A tryptophan lies among the strand residues of this binding site, offering a broad aromatic face near valines, a glutamate and arginines. The site belongs to an acylphosphatase from Actinomycetes, and the binder is a 63-residue minibinder. All structures and outcomes here are computed, and none has been checked by experiment.

Target: MTDESDVRGREVRGRDDGDRDDGGRDQGACTEKSQLVIWVTGQVQGVGFRWWVREQASALGLGGSASNLEDGSVEIVLEGTRSDCAEVLAKVQRGGAPGRVESAVHRWGPRTGATTFTVS

Starting binder: QEEEEEEPIYEWSIWIPEDATERSLRQLLKIIMKRMPPPHAKKKRKLIRQVRRALRKKRRAKQ

Here is the predicted structure of the unmutated complex.
Amino acid sequence: MTDESDVRGREVRGRDDGDRDDGGRDQGACTEKSQLVIWVTGQVQGVGFRWWVREQASALGLGGSASNLEDGSVEIVLEGTRSDCAEVLAKVQRGGAPGRVESAVHRWGPRTGATTFTVS
Amino acid sequence: QEEEEEEPIYEWSIWIPEDATERSLRQLLKIIMKRMPPPHAKKKRKLIRQVRRALRKKRRAKQ
Repeated sequence: MTDESDVRGREVRGRDDGDRDDGGRDQGACTEKSQLVIWVTGQVQGVGFRWWVREQASALGLGGSASNLEDGSVEIVLEGTRSDCAEVLAKVQRGGAPGRVESAVHRWGPRTGATTFTVS
Repeated sequence: QEEEEEEPIYEWSIWIPEDATERSLRQLLKIIMKRMPPPHAKKKRKLIRQVRRALRKKRRAKQ
């Protein structure tokens, strides 16, 4: 009997007294929720860069966006833990993305509540 | 008087790799001037100076 189809028994998610992991407003710096915004310059439009960023952000469960701006730059918004956002920043700086990332400016601040990652 | 002192304090940084081009640094300068709002004027001037210093270094490196 292979399955989760025993839907009748699905009361497992009834009530777990232990809301243990989700309630972790622990002070661990790597779990703080933050917003990182990065403006990236270079050959970054029309080359698949925003989609590459989406792949990196989604692998870490980050919300936010990647948007082409009229001045030729790309704006990346990342929302999640500080360590996860910093990892995407490091990947952008390390290279390997489509196109050519040539410089950036970024800011850290409080999150705004983005839960999905969009490309525009 | 601004009543918006609850506005978040943002931490701004730039990243300029050794192989950045003069064109990309001019792009970066325009972004800083457009995107950093007035409450960050001191930091904004600092970042602008850093980009301009990098531009001068690139011109010297080409000689």

The binder's strand pairs with the target's backbone from Ala104 to Trp108, while its first helix covers the target's Trp39, Thr41 and Val105. Mutations always refer to the binder. Each mutant is compared with the working design, the best one so far.

## Mutant 1: strand and helix

E11D, S13R, I31M and R35M together are predicted to be very harmful. The shorter Asp11 loses the salt bridge to the target's Arg82, and Met31 trades the target's Val105 for Thr41. Arg13 and Met35 keep their predecessors' contacts. Poorer cover of Val105 may contribute, but no mutation is tested alone. The starting binder remains the working design.

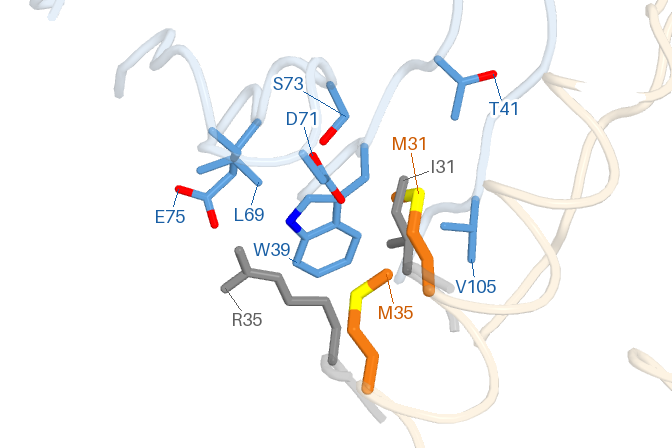
I31M and R35M near Trp39, Thr41 and Val105, with old side chains gray, new ones orange and target residues blue. Dashes in these pictures mark polar contacts in a single prediction; some don't hold up in repeat predictions, and the text doesn't count them.

## Mutant 2: glycines

With S13G and D19G, the modelled interface improves. Gly13 no longer rests against the target's His106 but keeps their backbone hydrogen bond, which needs no side chain. Gly19 gives up a salt bridge and hydrogen bond to the target's Arg100. Elsewhere, the binder's Ser24 and Gln27 gain hydrogen bonds to the target's Glu102 and Gly42, so added flexibility may let the helix settle. Both glycines enter the working design.

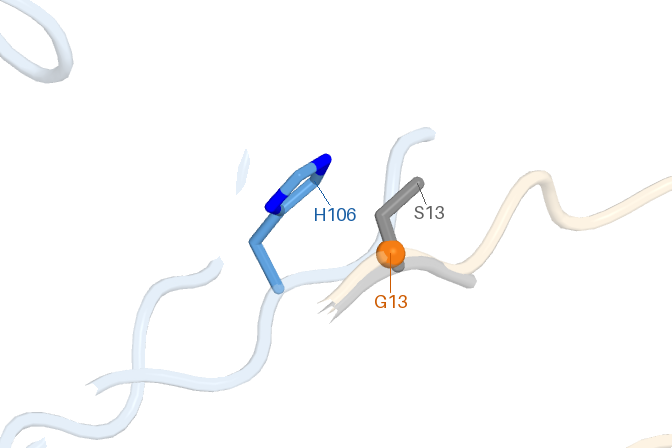
S13G beside the target's His106.

## Mutant 3: aromatic and polar positions

Y10Q, W12Y, S24R and Q27H are predicted to impair binding severely. Arg24 forms a salt bridge with the target's Glu102, and His27 adds contacts around its Asp71. However, Gln10 loses the tyrosine's hold on the target's Arg107, Gly109 and Pro110, and Tyr12 no longer reaches Trp39 or Val105. The new polar contacts apparently cannot compensate, and the mutant is dropped.

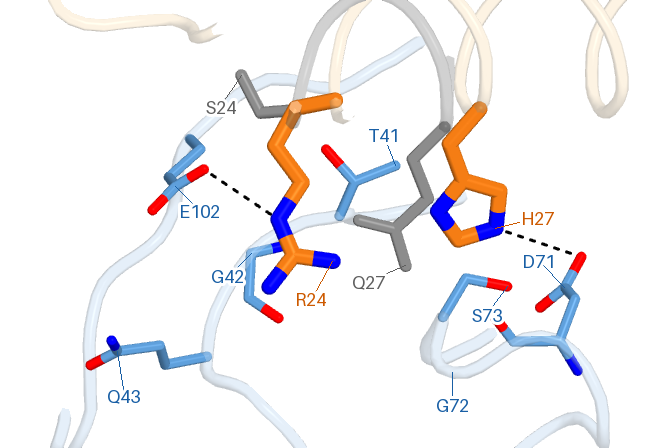
Q27H and S24R near the target's Gly42, Asp71 and Glu102.

## Mutant 4: along the strand

The combination E11T, W12F, W15T and P17L is predicted to stabilize the complex. Leu17 makes a backbone hydrogen bond with the target's Glu102 and touches its Val101 and Gln93. Proline lacks an amide hydrogen, so replacing it plausibly extends the strand pairing. Thr15 covers less surface than tryptophan but hydrogen-bonds to Gln93.

These gains seem to outweigh Thr11 losing the salt bridge to the target's Arg82 and Phe12 retaining only Arg107. All four mutations are carried forward.

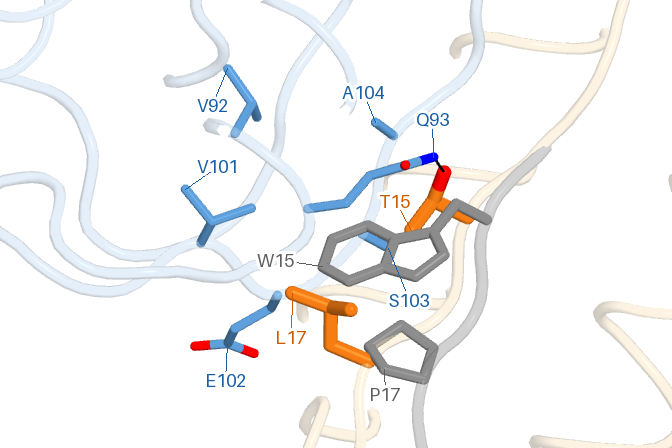
W15T and P17L near the target's Gln93, Val101 and Glu102.

## Mutant 5: two leucines

The modelled interface deteriorates sharply with L17F and L28I. Phe17 keeps the leucine's partners, and Ile28 adds the target's Thr41, while the binder's Ile31 slips off the target's Val105. The new shapes may disturb the fit, but these contacts hardly explain so large a decline. Both leucines stay.

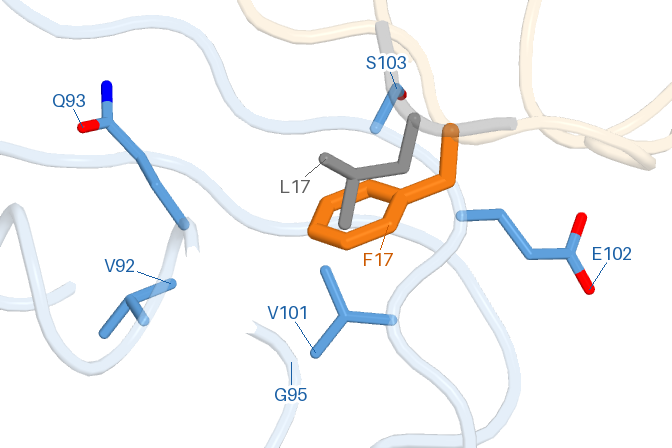
L17F beside the target's Gln93, Val101 and Glu102.

## Mutant 6: the first helix and its approach

A20L, S24N, Q27E and I31V are predicted to be highly damaging. The binder cannot be placed reliably, so its new contacts are unknown. Previously, Ser24 hydrogen-bonded to the target's Thr41 and Ser103, Gln27 bonded to the backbone of Asp71, and Ile31 covered Trp39 and Val105. A glutamate near Asp71 could be repelled, and valine has less reach than isoleucine. None is kept.

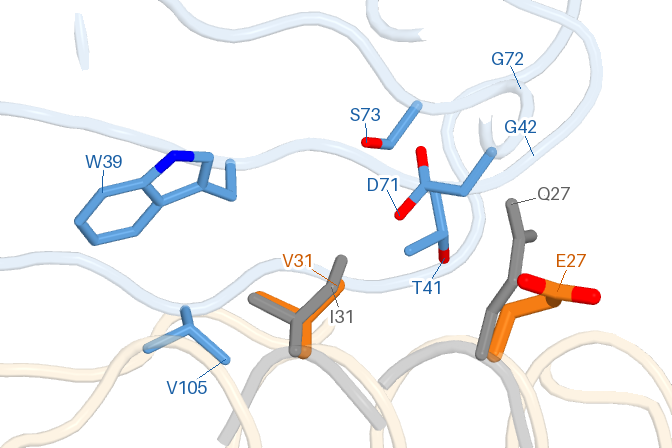
I31V and Q27E near the target's Trp39, Asp71 and Val105, with the mutant laid onto the earlier design's pose.

## Mutant 7: two threonines

Introducing T11W and T15Q is predicted to destabilize the complex greatly. Trp11 gains contact with the target's Trp108, and Gln15 now bonds to the backbone of its Gln93. Meanwhile, the binder's Ile14 and Ile31 leave the target's Val105, and Leu17 leaves Val101. The larger side chains may shift the binder off these hydrophobic partners. The threonines remain.

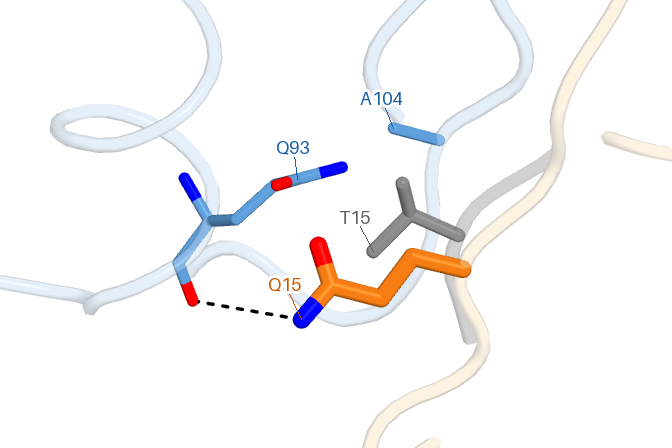
T15Q near the target's Gln93 and Ala104, with the old binder laid onto the new pose.

## Mutant 8: either end of the strand

I9L with L17F is predicted to be very harmful. Leu9 loses the isoleucine's contact with the target's Pro110, while Phe17 again preserves the leucine's contacts. L17F has now appeared in two steep declines, which suggests a poor fit for the ring, although it is never tested alone. The working design stands.

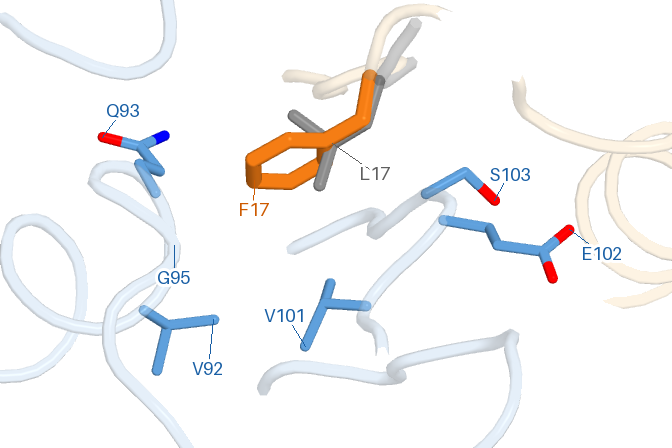
L17F near the target's Gln93, Val101 and Glu102, with the old binder laid onto the new pose.

## Mutant 9: charges and a methionine

Under I9K, Y10R, G13M and I32D, the modelled interface deteriorates drastically. Lys9 and Arg10 let go of the target's Pro110 region, and the backbone bond from the binder's Thr11 to the target's Trp108 disappears. Asp32 abandons the target's Val105 and only grazes Asp71. Met13 gains contact with the target's His106, but charges probably suit the former packing positions poorly. The mutant is discarded.

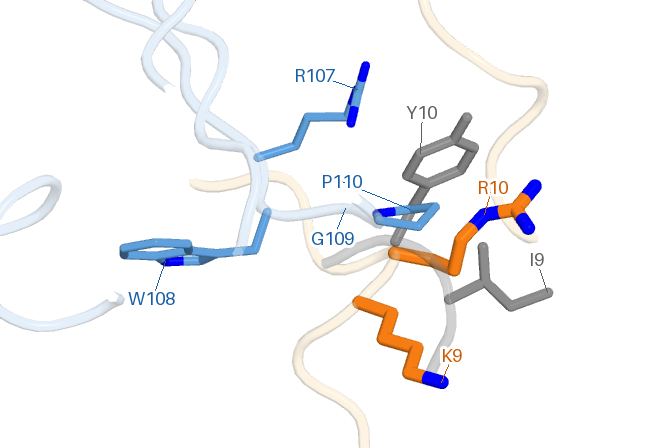
Y10R and I9K near the target's Arg107, Gly109 and Pro110.

## Mutant 10: positions 21 and 28

T21L and L28V are predicted to be harmless, though they bring no gain. Leu21 loses the hydroxyl's hydrogen bond to the target's Glu102 but keeps the backbone one. Val28 releases the target's Ala104 while retaining Ser103 and Val105, and the binder's Ile32 loses Val105. These contacts seem to allow some slack. Neither mutation is adopted.

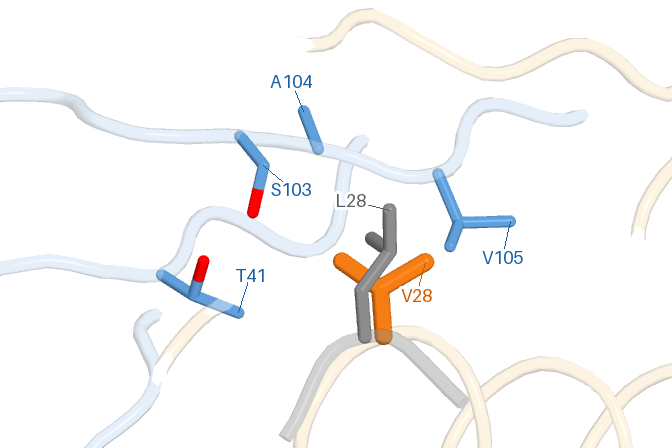
L28V beside the target's Ser103, Ala104 and Val105.

## Mutant 11: mostly surface charges

R35E, P39S, Q50R and K57R are together predicted to be advantageous. Glu35 lies against the target's Trp39, as the arginine did, and the other positions have no lasting target contact before or after. The contacts do not explain the gain, which might arise from the binder's own fold or charge distribution. This becomes the working design.

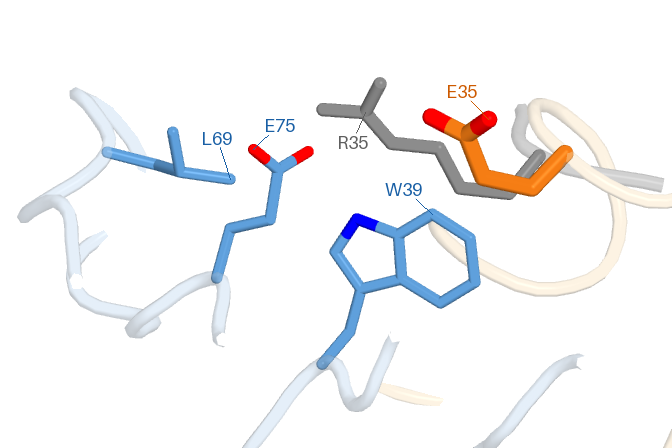
R35E near the target's Trp39, Leu69 and Glu75.

## Mutant 12: valines in the strand

F12V plus I16V is predicted to impair binding. Val12 still touches the target's Arg107, and Val16, like isoleucine, only brushes its Glu102 and Ser103. The binder's Tyr10 loses Arg107, although Glu35 gains a hydrogen bond to it. A ring at position 12 may support this region better than a small branched side chain. Both mutations are rejected.

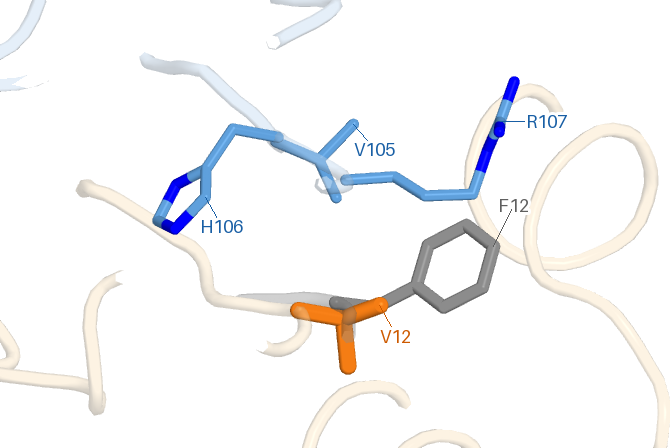
F12V beside the target's Val105, His106 and Arg107.

## Mutant 13: acids and larger side chains

The set L17E, A20W, I31M and E35D is predicted to be severely damaging. No dependable binding arrangement emerges, so explanations rest on the old contacts. Glu17 would place a negative charge where leucine met the target's Val101 and Glu102, and Trp20 would add bulk where alanine touched Glu102. The other mutations alter residues covering the target's Trp39. Nothing is carried forward.

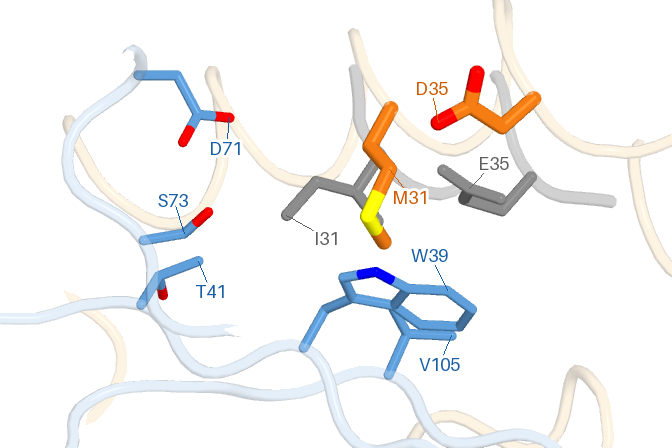
I31M and E35D near the target's Trp39 and Val105, with the mutant laid onto the earlier design's pose.

## Mutant 14: one strand and two helices

I14P, R26L, K42R and V51I are predicted to destabilize the complex strongly. Of these positions, only 14 meets the target, and Pro14 merely skims the Val105 that isoleucine covered. Proline also restricts the backbone and fits poorly within paired strands, making it the likeliest cause. The working design is unchanged.

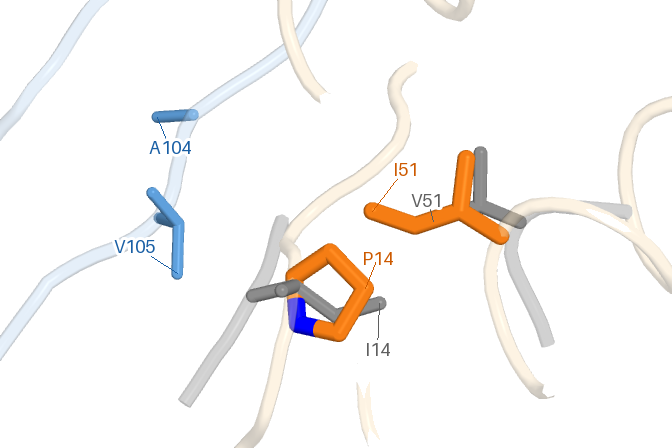
I14P and V51I, shown with the target's Ala104 and Val105.

## Mutant 15: positions 6 and 27

The pair E6I and Q27L is predicted to be tolerated, with little change either way. Position 6 stays clear of the target. Leu27 loses the hydrogen bond to the target's Asp71 backbone but rests against that residue and Thr41, so packing can apparently replace the bond. Neither mutation is retained.

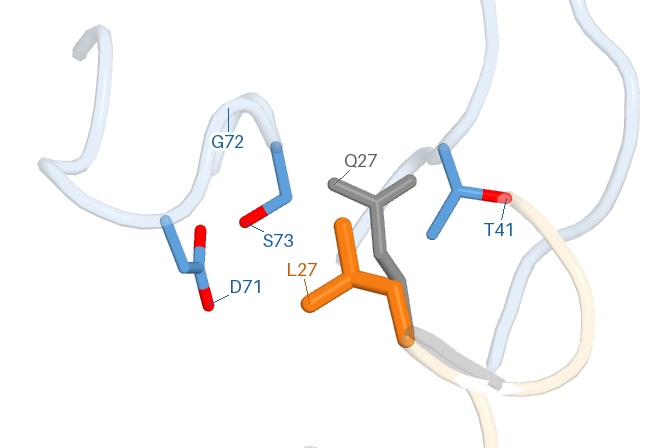
Q27L near the target's Thr41 and Asp71, with the old binder laid onto the new pose.

## Mutant 16: positions 27 and 34

With Q27L and K34R, the modelled interface stays about the same. Leu27 touches the target's Thr41, Asp71 and Ser73, and Arg34 forms a salt bridge to Asp71 that lysine did not. Exposed salt bridges compete with water, which may explain the lack of benefit. The working design stays.

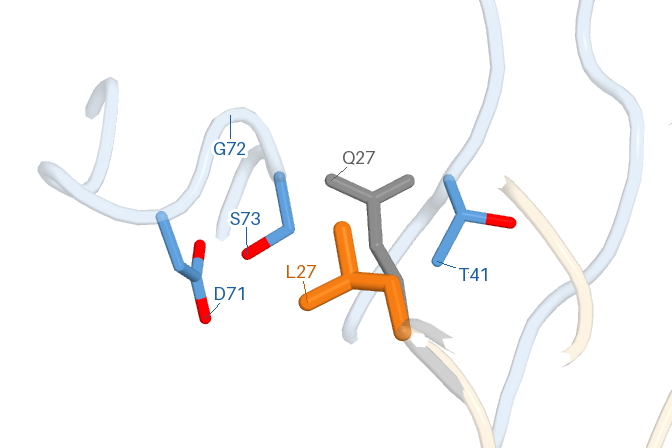
Q27L near the target's Thr41, Asp71 and Ser73, with the old binder laid onto the new pose.

## Mutant 17: serines, tryptophan and leucine

T11S, F12W, T15S and Q27L are predicted to be harmless overall, without improving binding. Both serines preserve the backbone pairing, and Ser15 keeps the hydrogen bond to the target's Gln93, suggesting that either small hydroxyl residue serves. Trp12 regains the target's Trp39 and Val105, and Leu27 sits as in the previous mutant. The set is not adopted.

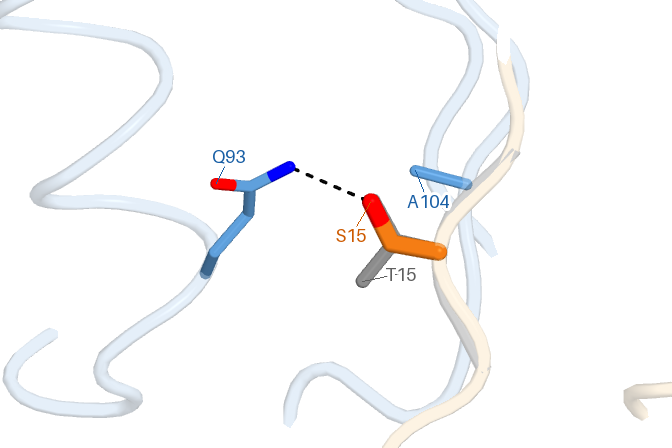
T15S beside the target's Gln93 and Ala104.

## Mutant 18: similar side chains

Combining F12L, T21N, S24T and L28M is predicted to be very harmful. Leu12 keeps the target's Arg107, but the binder's Tyr10 loses it, as happened with Val12. Thr24 exchanges hydrogen bonds to the target's Thr41 and Ser103 for one to Glu102. Asn21 retains only its backbone bond to Glu102, and Met28 loses the target's Ala104. Mutant 10 tolerates similar losses at 21 and 28, which points tentatively to positions 12 and 24. The mutant is set aside.

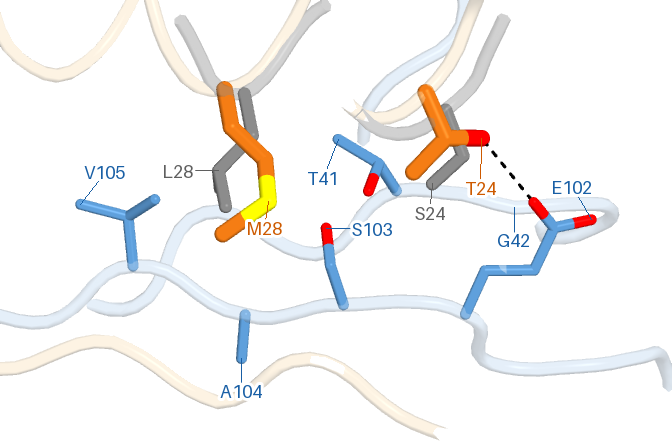
L28M and S24T near the target's Thr41, Glu102, Ser103 and Val105.

## What the target wants

The best design is mutant 11, whose confidently modelled interface is far better than the starting one. It carries E11T, W12F, S13G, W15T, P17L, D19G, R35E, P39S, Q50R and K57R.

Final binder: QEEEEEEPIYTFGITILEGATERSLRQLLKIIMKEMPPSHAKKKRKLIRRVRRALRRKRRAKQ

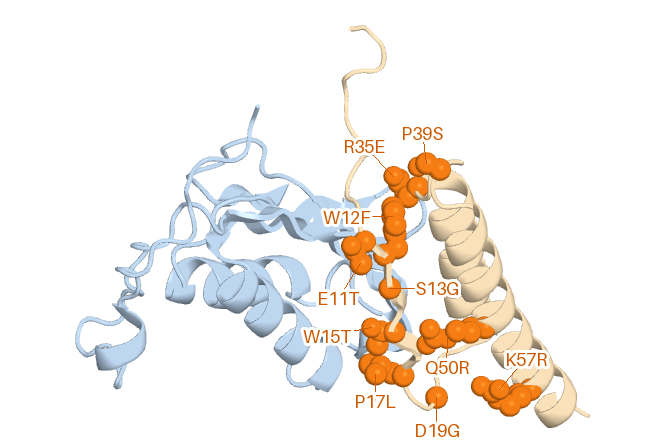
The final complex, with the target pale blue, the binder pale orange and side chains that differ from the start as orange spheres.

The predictions favor a binder strand paired with the target from Glu102 to Trp108. They favor small residues at binder positions 11 and 13, threonine or serine at 15 facing the target's Gln93, and leucine at 17 against Val101. Tyr10 and a phenylalanine or tryptophan at 12 suit the surface around the target's Arg107.

They also favor hydrophobic cover of the target's Val105 and Trp39, supplied between them by the binder's Ile14, Leu28, Ile31 and Ile32. Near the target's Glu102, they prefer the binder's small Ala20 and Ser24, while position 27 accepts glutamine or leucine.

Most mutations are tested in groups, so the warnings are provisional. The predictions argue against proline within the strand, phenylalanine at 17, loss of the rings at 10 and 12, and charges in place of the hydrophobic residues facing the target's valines.